The surface this nanobody covers is a patch of strands, bordered by helices and loops, where aromatic and aliphatic side chains lie among a few charged ones. It belongs to Barstar (barnase inhibitor) from Kribbella.

Target: MSFLNLPPDWSESPLSDTTLAADVVDLCVSAGDRRLGLFKAIFCDQEDRFRGGVDISLRDRHGQLHLTDCRTVLEPLVAALSDHPDLGVLLALGRPGPESWPAVDNQWAELSADICNEAGVRLLAFYVASADHIRRVEAPVNV

Starting nanobody: EVQLVESGGGLVQAGGSLRLSCVASGIIIELTPMAWYRQPPGNERDWVATIQLGTIEYADSVKGRFTVSRDNAKNTLYLQMNSLEPEDTATYYCWDKFLRIWGQGTLVTVSS

Predicted complex (target, then binder):
Amino acid sequence: MSFLNLPPDWSESPLSDTTLAADVVDLCVSAGDRRLGLFKAIFCDQEDRFRGGVDISLRDRHGQLHLTDCRTVLEPLVAALSDHPDLGVLLALGRPGPESWPAVDNQWAELSADICNEAGVRLLAFYVASADHIRRVEAPVNV
Amino acid sequence: EVQLVESGGGLVQAGGSLRLSCVASGIIIELTPMAWYRQPPGNERDWVATIQLGTIEYADSVKGRFTVSRDNAKNTLYLQMNSLEPEDTATYYCWDKFLRIWGQGTLVTVSS
């Protein structure tokens, strides 16, 4: 599927729509991204509409996910957003492994939320893209 | 709606200069990886330059002659082309790497 297969006005619909957000994540996180373990950011405006995106590479990763990498890749991103206070971000973790991996997915989502909150950046949602599945990570429970 | 619109093409003599513009709507080019490509008549699209978070890379064939810049307030990407040669004749395209979408292109013709 390509972005051309979405409705022509898809970018005017809110990314809080879980179906649209999952389709966008599926299109932007390739099979290779999921094998290598890559992090992606999608920018949204105050009405949650798509306003661009960037790849946040986990350099030298070969399918291994390390929680310490989350802060390393997100800090420059949230710093860059300081000039764009009206933007929020939707995060997508492309990773190998099973479609649900709570030990990894919840920790990454929770740390990402903490980092965004520390920087005053609105985190719209956290998605995981595995080989054949796109999943929104629900609000983490306290451990 | 996400759109990229190139302009500034035209006919110019060898040794001359042109500046191309790519106006973006629906995205913020400052935060999005962008590129210039060109398609010479009867040929495939060739990469010209990429700008990503302040890093700019150029194809060897244009280094020293072409310069990429942007105006964030106008959401516009520029390609300044100097010392133009007949081999630079092409349709020039703006490319959003994240969405993998093209503008409509602007024709540059360099006469000898």

All structures and binding effects here come from computation, not experiment. Residues are numbered sequentially along each chain, without an antibody numbering scheme. Every replacement is made in the binder, on the best design so far, called the baseline.

Problem: Should the F98Y mutant, in CDR3, be considered a predicted downgrade from the starting design?

Solution: Yes, a downgrade. Phe98 rests against the target's Cys28, Lys40, Ile42, Phe50, Gly53 and Val54. Tyrosine hydrogen-bonds to Lys40, Asp55 and the Val54 backbone but leaves Cys28 and Ile42. The polar gains apparently do not repay the lost hydrophobic packing.

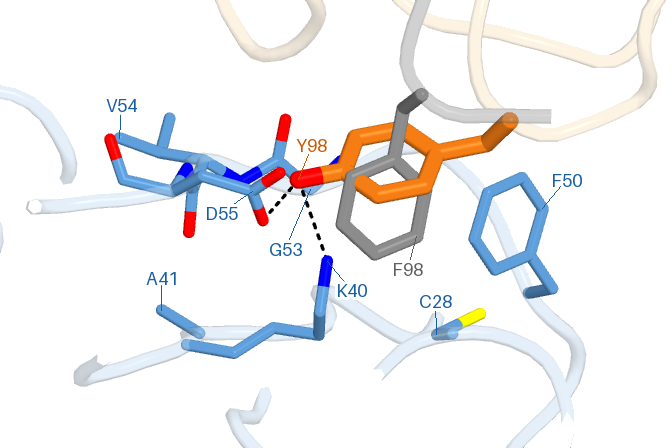
F98Y beside the target's Cys28, Lys40, Phe50 and Asp55, with the old side chain gray, the new one orange and target residues blue. Only one of the repeated predictions is pictured each time, with dashes for its possible hydrogen bonds; some don't hold up in repeat predictions, and the text doesn't count them.

Problem: With L99E in CDR3, would you expect a stronger or weaker binder?

Solution: Much weaker. Leu99 nestles among the target's Phe3, Trp10 and Phe50, while glutamate keeps only Phe50. This aromatic corner probably cannot compensate a carboxylate for the water it sheds.

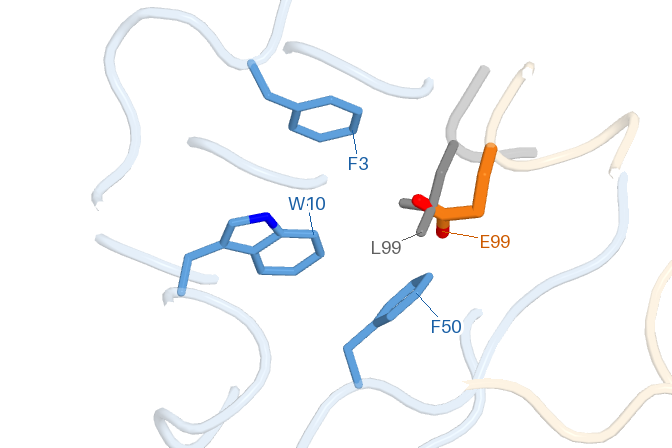
L99E with the target's Phe3, Trp10 and Phe50.

Problem: Does I28E, in CDR1, weaken predicted binding?

Solution: Yes, greatly. Both residues pair backbone to backbone with the target's Arg51. Glutamate adds a salt bridge to Arg51 but gives up isoleucine's packing against that residue and Leu87, which seems to be worth more.

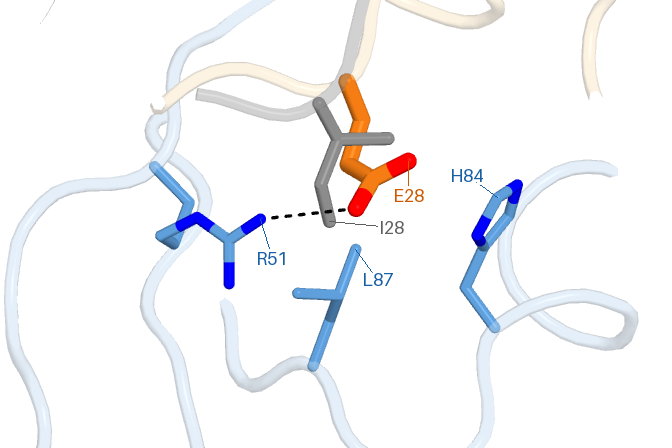
I28E with the target's Arg51, His84 and Leu87.

Problem: Is the R100G mutant, in CDR3, predicted to outperform the baseline?

Solution: Yes, it outperforms, and becomes the baseline. Arg100 hydrogen-bonds to the backbone of the target's Leu27, whereas glycine makes no lasting contact. The contacts do not explain the gain.

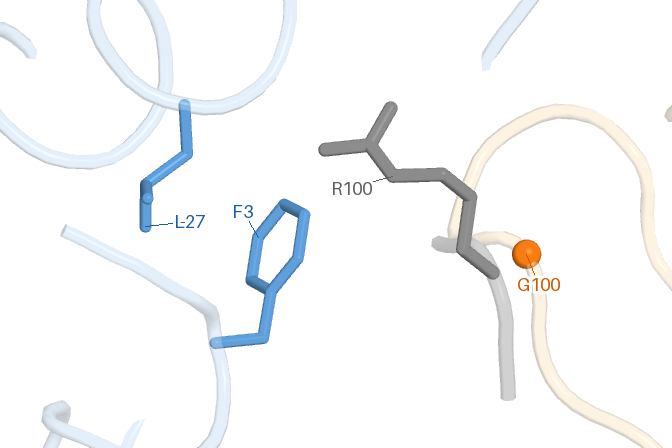
R100G with the target's Phe3 and Leu27.

Problem: Is P33L, in CDR1, a downgrade in predicted binding?

Solution: No, essentially a lateral move, so proline stays. Pro33 leans on the target's Val54; leucine instead meets Asp55 and forms a backbone hydrogen bond with Gly53. Neighboring contacts come and go, and the exchanges appear to cancel.

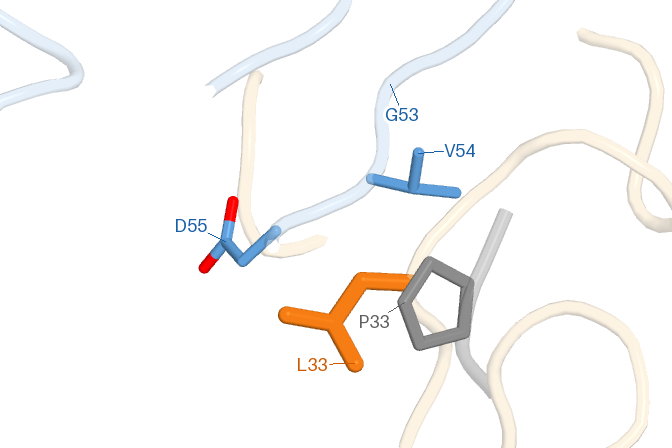
P33L with the target's Gly53, Val54 and Asp55.

Problem: Would you expect T32H, in CDR1, to make a stronger or weaker binder?

Solution: Weaker. Thr32 only grazes the target's Arg51, Gly52 and Gly53. Histidine presses on Phe50 and Gly52 and hydrogen-bonds to the Arg51 backbone, but the binder's Ile27 loses Arg51 and Gly52, and its Leu31 loses His84. The larger ring may crowd out useful neighbors.

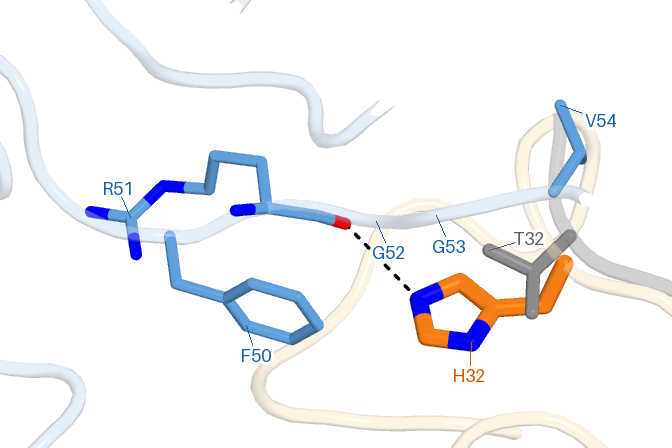
T32H with the target's Phe50, Arg51, Gly52 and Gly53.

Problem: Does G26A, in CDR1, make this a weaker binder in the model?

Solution: No, a stronger one, and it is carried forward. Glycine skims the target's Phe50, Arg51 and Gly52; alanine skims Ser11, Phe50 and Arg51. The binder's Glu30 also no longer lies near the like-charged target Asp83. That relief, or a stiffer loop, might help, though neither is established.

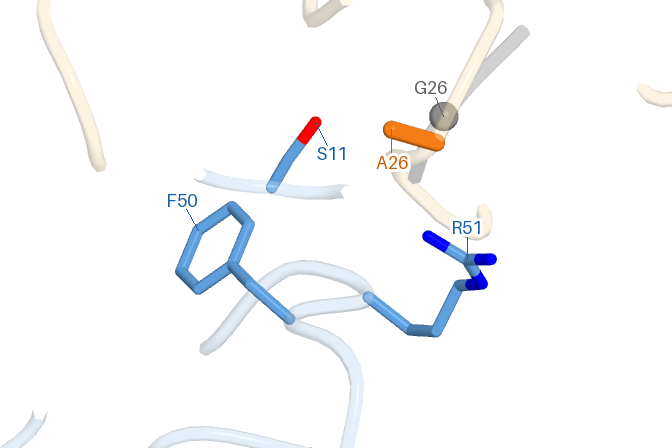
G26A with the target's Ser11, Phe50 and Arg51.

Problem: Does the L99D mutant beat the baseline at predicted binding?

Solution: No, it underperforms badly. In this baseline Leu99 lies against the target's Phe50, and aspartate does too. With the contact unchanged, the likely cost is negative charge in nonpolar surroundings, as with glutamate.

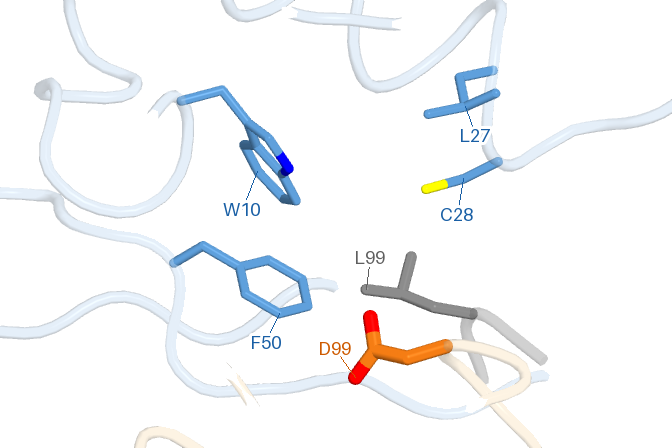
L99D with the target's Trp10, Leu27, Cys28 and Phe50.

Problem: Should F98G count as a predicted downgrade?

Solution: Yes, a downgrade. The ring's broad contact, including the target's Cys28, Ile42, Phe50 and Val54, gives way to a backbone hydrogen bond with Lys40. The binder's Leu99 picks up the target's Trp10 and Leu27, apparently too little to replace the ring.

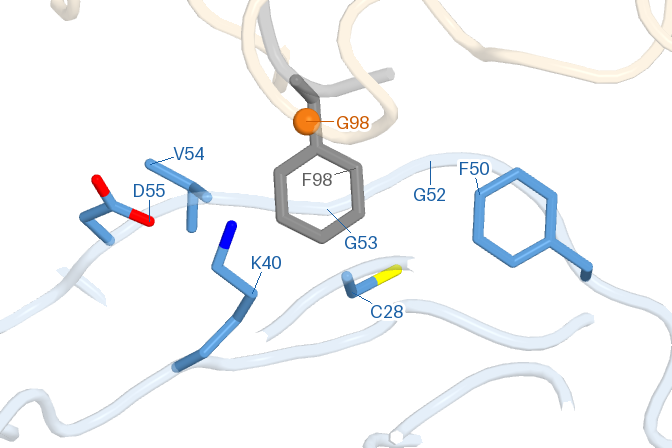
F98G with the target's Cys28, Lys40, Phe50 and Val54.

Problem: If L31G is made in CDR1, is the expected binding stronger or weaker?

Solution: Far weaker. Leu31 sits against the target's Phe43 and His84, and the glycine mutant cannot be placed reliably on the target. Leucine probably anchors the loop, and glycine may also make it floppier.

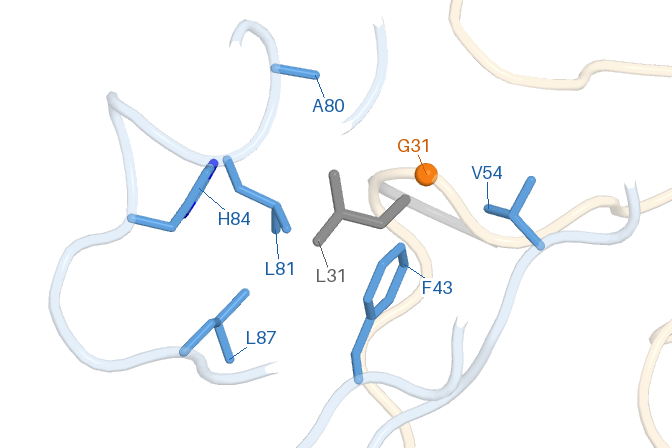
L31G with the target's Phe43, Leu81, His84 and Leu87.

Problem: Does L99I lower predicted affinity?

Solution: No, it is about unchanged, and leucine stays. Isoleucine retains the target's Phe50 and adds its Leu27. Similar size and hydrophobicity seem to serve equally well.

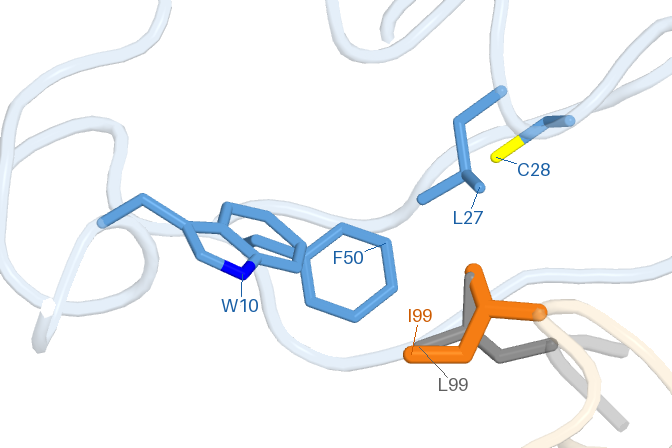
L99I with the target's Trp10, Leu27, Cys28 and Phe50.

Problem: Is the E30Q mutant, in CDR1, expected to outperform the baseline?

Solution: No, they perform alike, so glutamate remains. Glutamine loses the packing against the target's His84 but keeps the hydrogen bond to it, suggesting that the charge is dispensable.

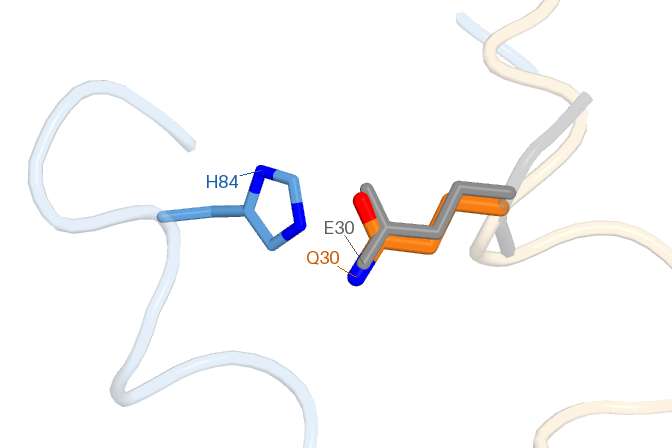
E30Q with the target's His84.

Problem: Is the L99A mutant a step down in computed binding?

Solution: Yes, a step down. Alanine loses leucine's contact with the target's Phe50 and merely brushes Phe3. A methyl group is presumably too small for this corner, though it costs less than either acid.

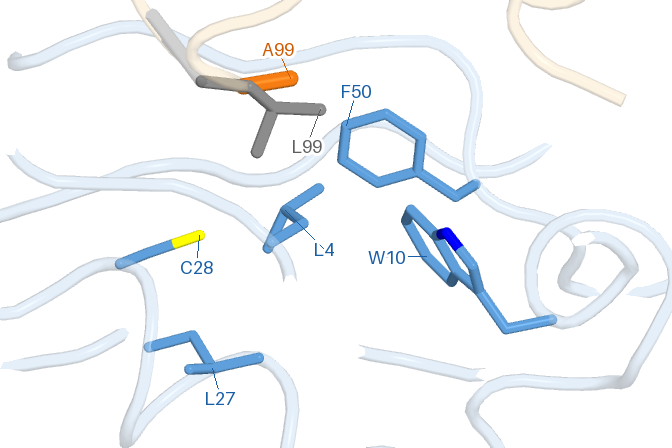
L99A with the target's Trp10, Leu27, Cys28 and Phe50.

Problem: If A26D, Q52L, L53K and L99T are made together, would you predict a stronger or weaker binder?

Solution: Stronger, and all four enter the baseline. Where alanine made only glancing contact, Asp26 hydrogen-bonds to the target's Ser11 and forms a salt bridge with Arg51. In CDR2, Leu52 reaches the target's Val54, which glutamine did not steadily touch, while position 53 stays out of contact. Thr99 keeps the target's Phe50 and adds Phe3. The gain comes despite the binder's Glu30 again nearing the target's Asp83, and no single replacement can take the credit.

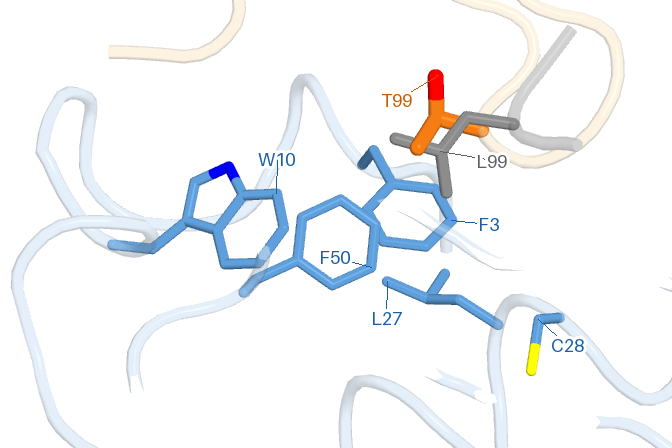
L99T with the target's Phe3, Trp10, Leu27 and Phe50.

Problem: Do D26Y, T32A, L52Q and T99N together weaken predicted binding?

Solution: Yes, severely, and no dependable bound arrangement emerges. Tyrosine cannot reproduce Asp26's salt bridge to the target's Arg51, alanine trims the lightly touching Thr32, and polar amides replace side chains that met the target's Val54, Phe3 and Phe50. The blame cannot be divided among them.

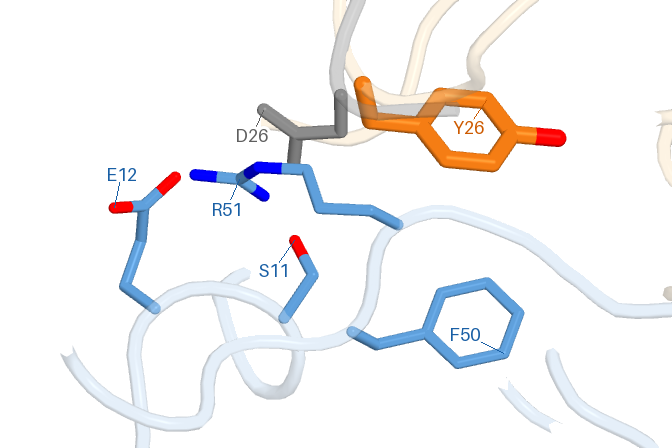
D26Y, with the mutant overlaid on the earlier design's pose, beside the target's Ser11, Glu12, Phe50 and Arg51.

Problem: Does the T55K mutant, in CDR2, outdo the baseline in the prediction?

Solution: No, they perform alike, and threonine is kept. Neither side chain holds a contact with the target, which probably explains why the added charge matters so little.

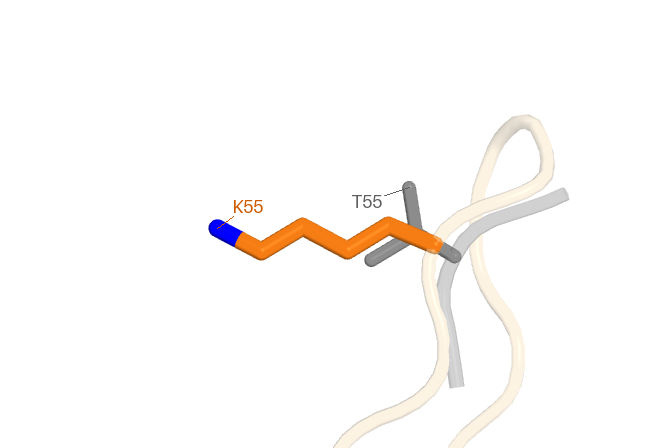
T55K, with no target residue near enough to draw.

Problem: Should L52W be considered a predicted downgrade?

Solution: Yes, a downgrade, so leucine stays. Tryptophan touches the target's Val54 just as leucine does, with no new partner. Its bulk may fit poorly, but the contacts alone do not show why.

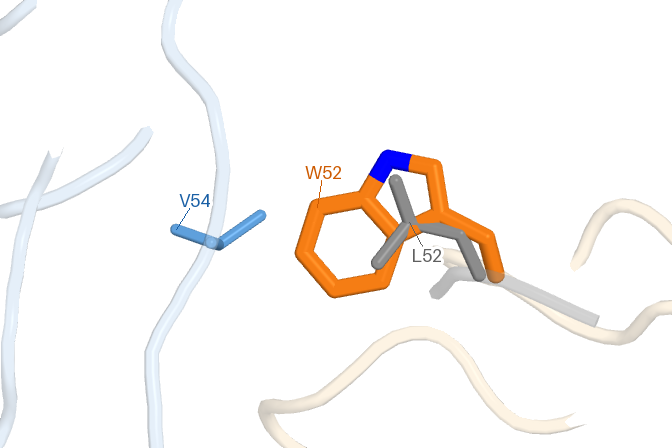
L52W with the target's Val54.

The best design overall carries G26D, Q52L, L53K, L99T and R100G relative to the start. It is predicted to bind far better, with a confidently modelled interface.

Final nanobody: EVQLVESGGGLVQAGGSLRLSCVASDIIIELTPMAWYRQPPGNERDWVATILKGTIEYADSVKGRFTVSRDNAKNTLYLQMNSLEPEDTATYYCWDKFTGIWGQGTLVTVSS

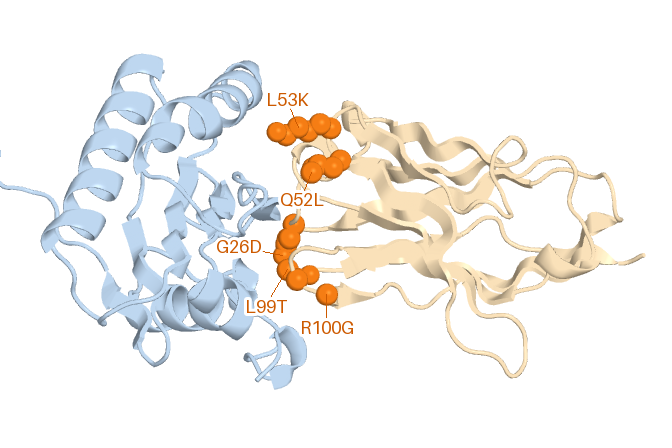
The final complex, with the target pale blue, the binder pale orange and side chains that differ from the start as orange spheres.

The predictions favor a hydrophobic core. The binder's Phe98 spans the target's Cys28, Ile42, Phe50 and Val54, and its Leu31 rests on Phe43 and His84. Binder Ile28 pairs with the target's Arg51 backbone while covering Leu87, and binder Ile27 lies along target Phe50 to Gly52. Position 99 suits an uncharged, medium-sized side chain against the target's Phe50: leucine, isoleucine or, in the final combination, threonine.

Around that core, the models favor glycine over arginine at binder position 100. Asp26 facing the target's Ser11 and Arg51, and Leu52 on the target's Val54, are supported as part of a group. Binder positions 30, 33 and 55 tolerate the replacements tried.

The predictions argue against acids at binder positions 28 and 99, glycine at 31 or 98, alanine at 99, and bulky rings at 32 or 52. As Tyr98 and Glu28 suggest, a new hydrogen bond or salt bridge is a poor trade here when it costs hydrophobic packing.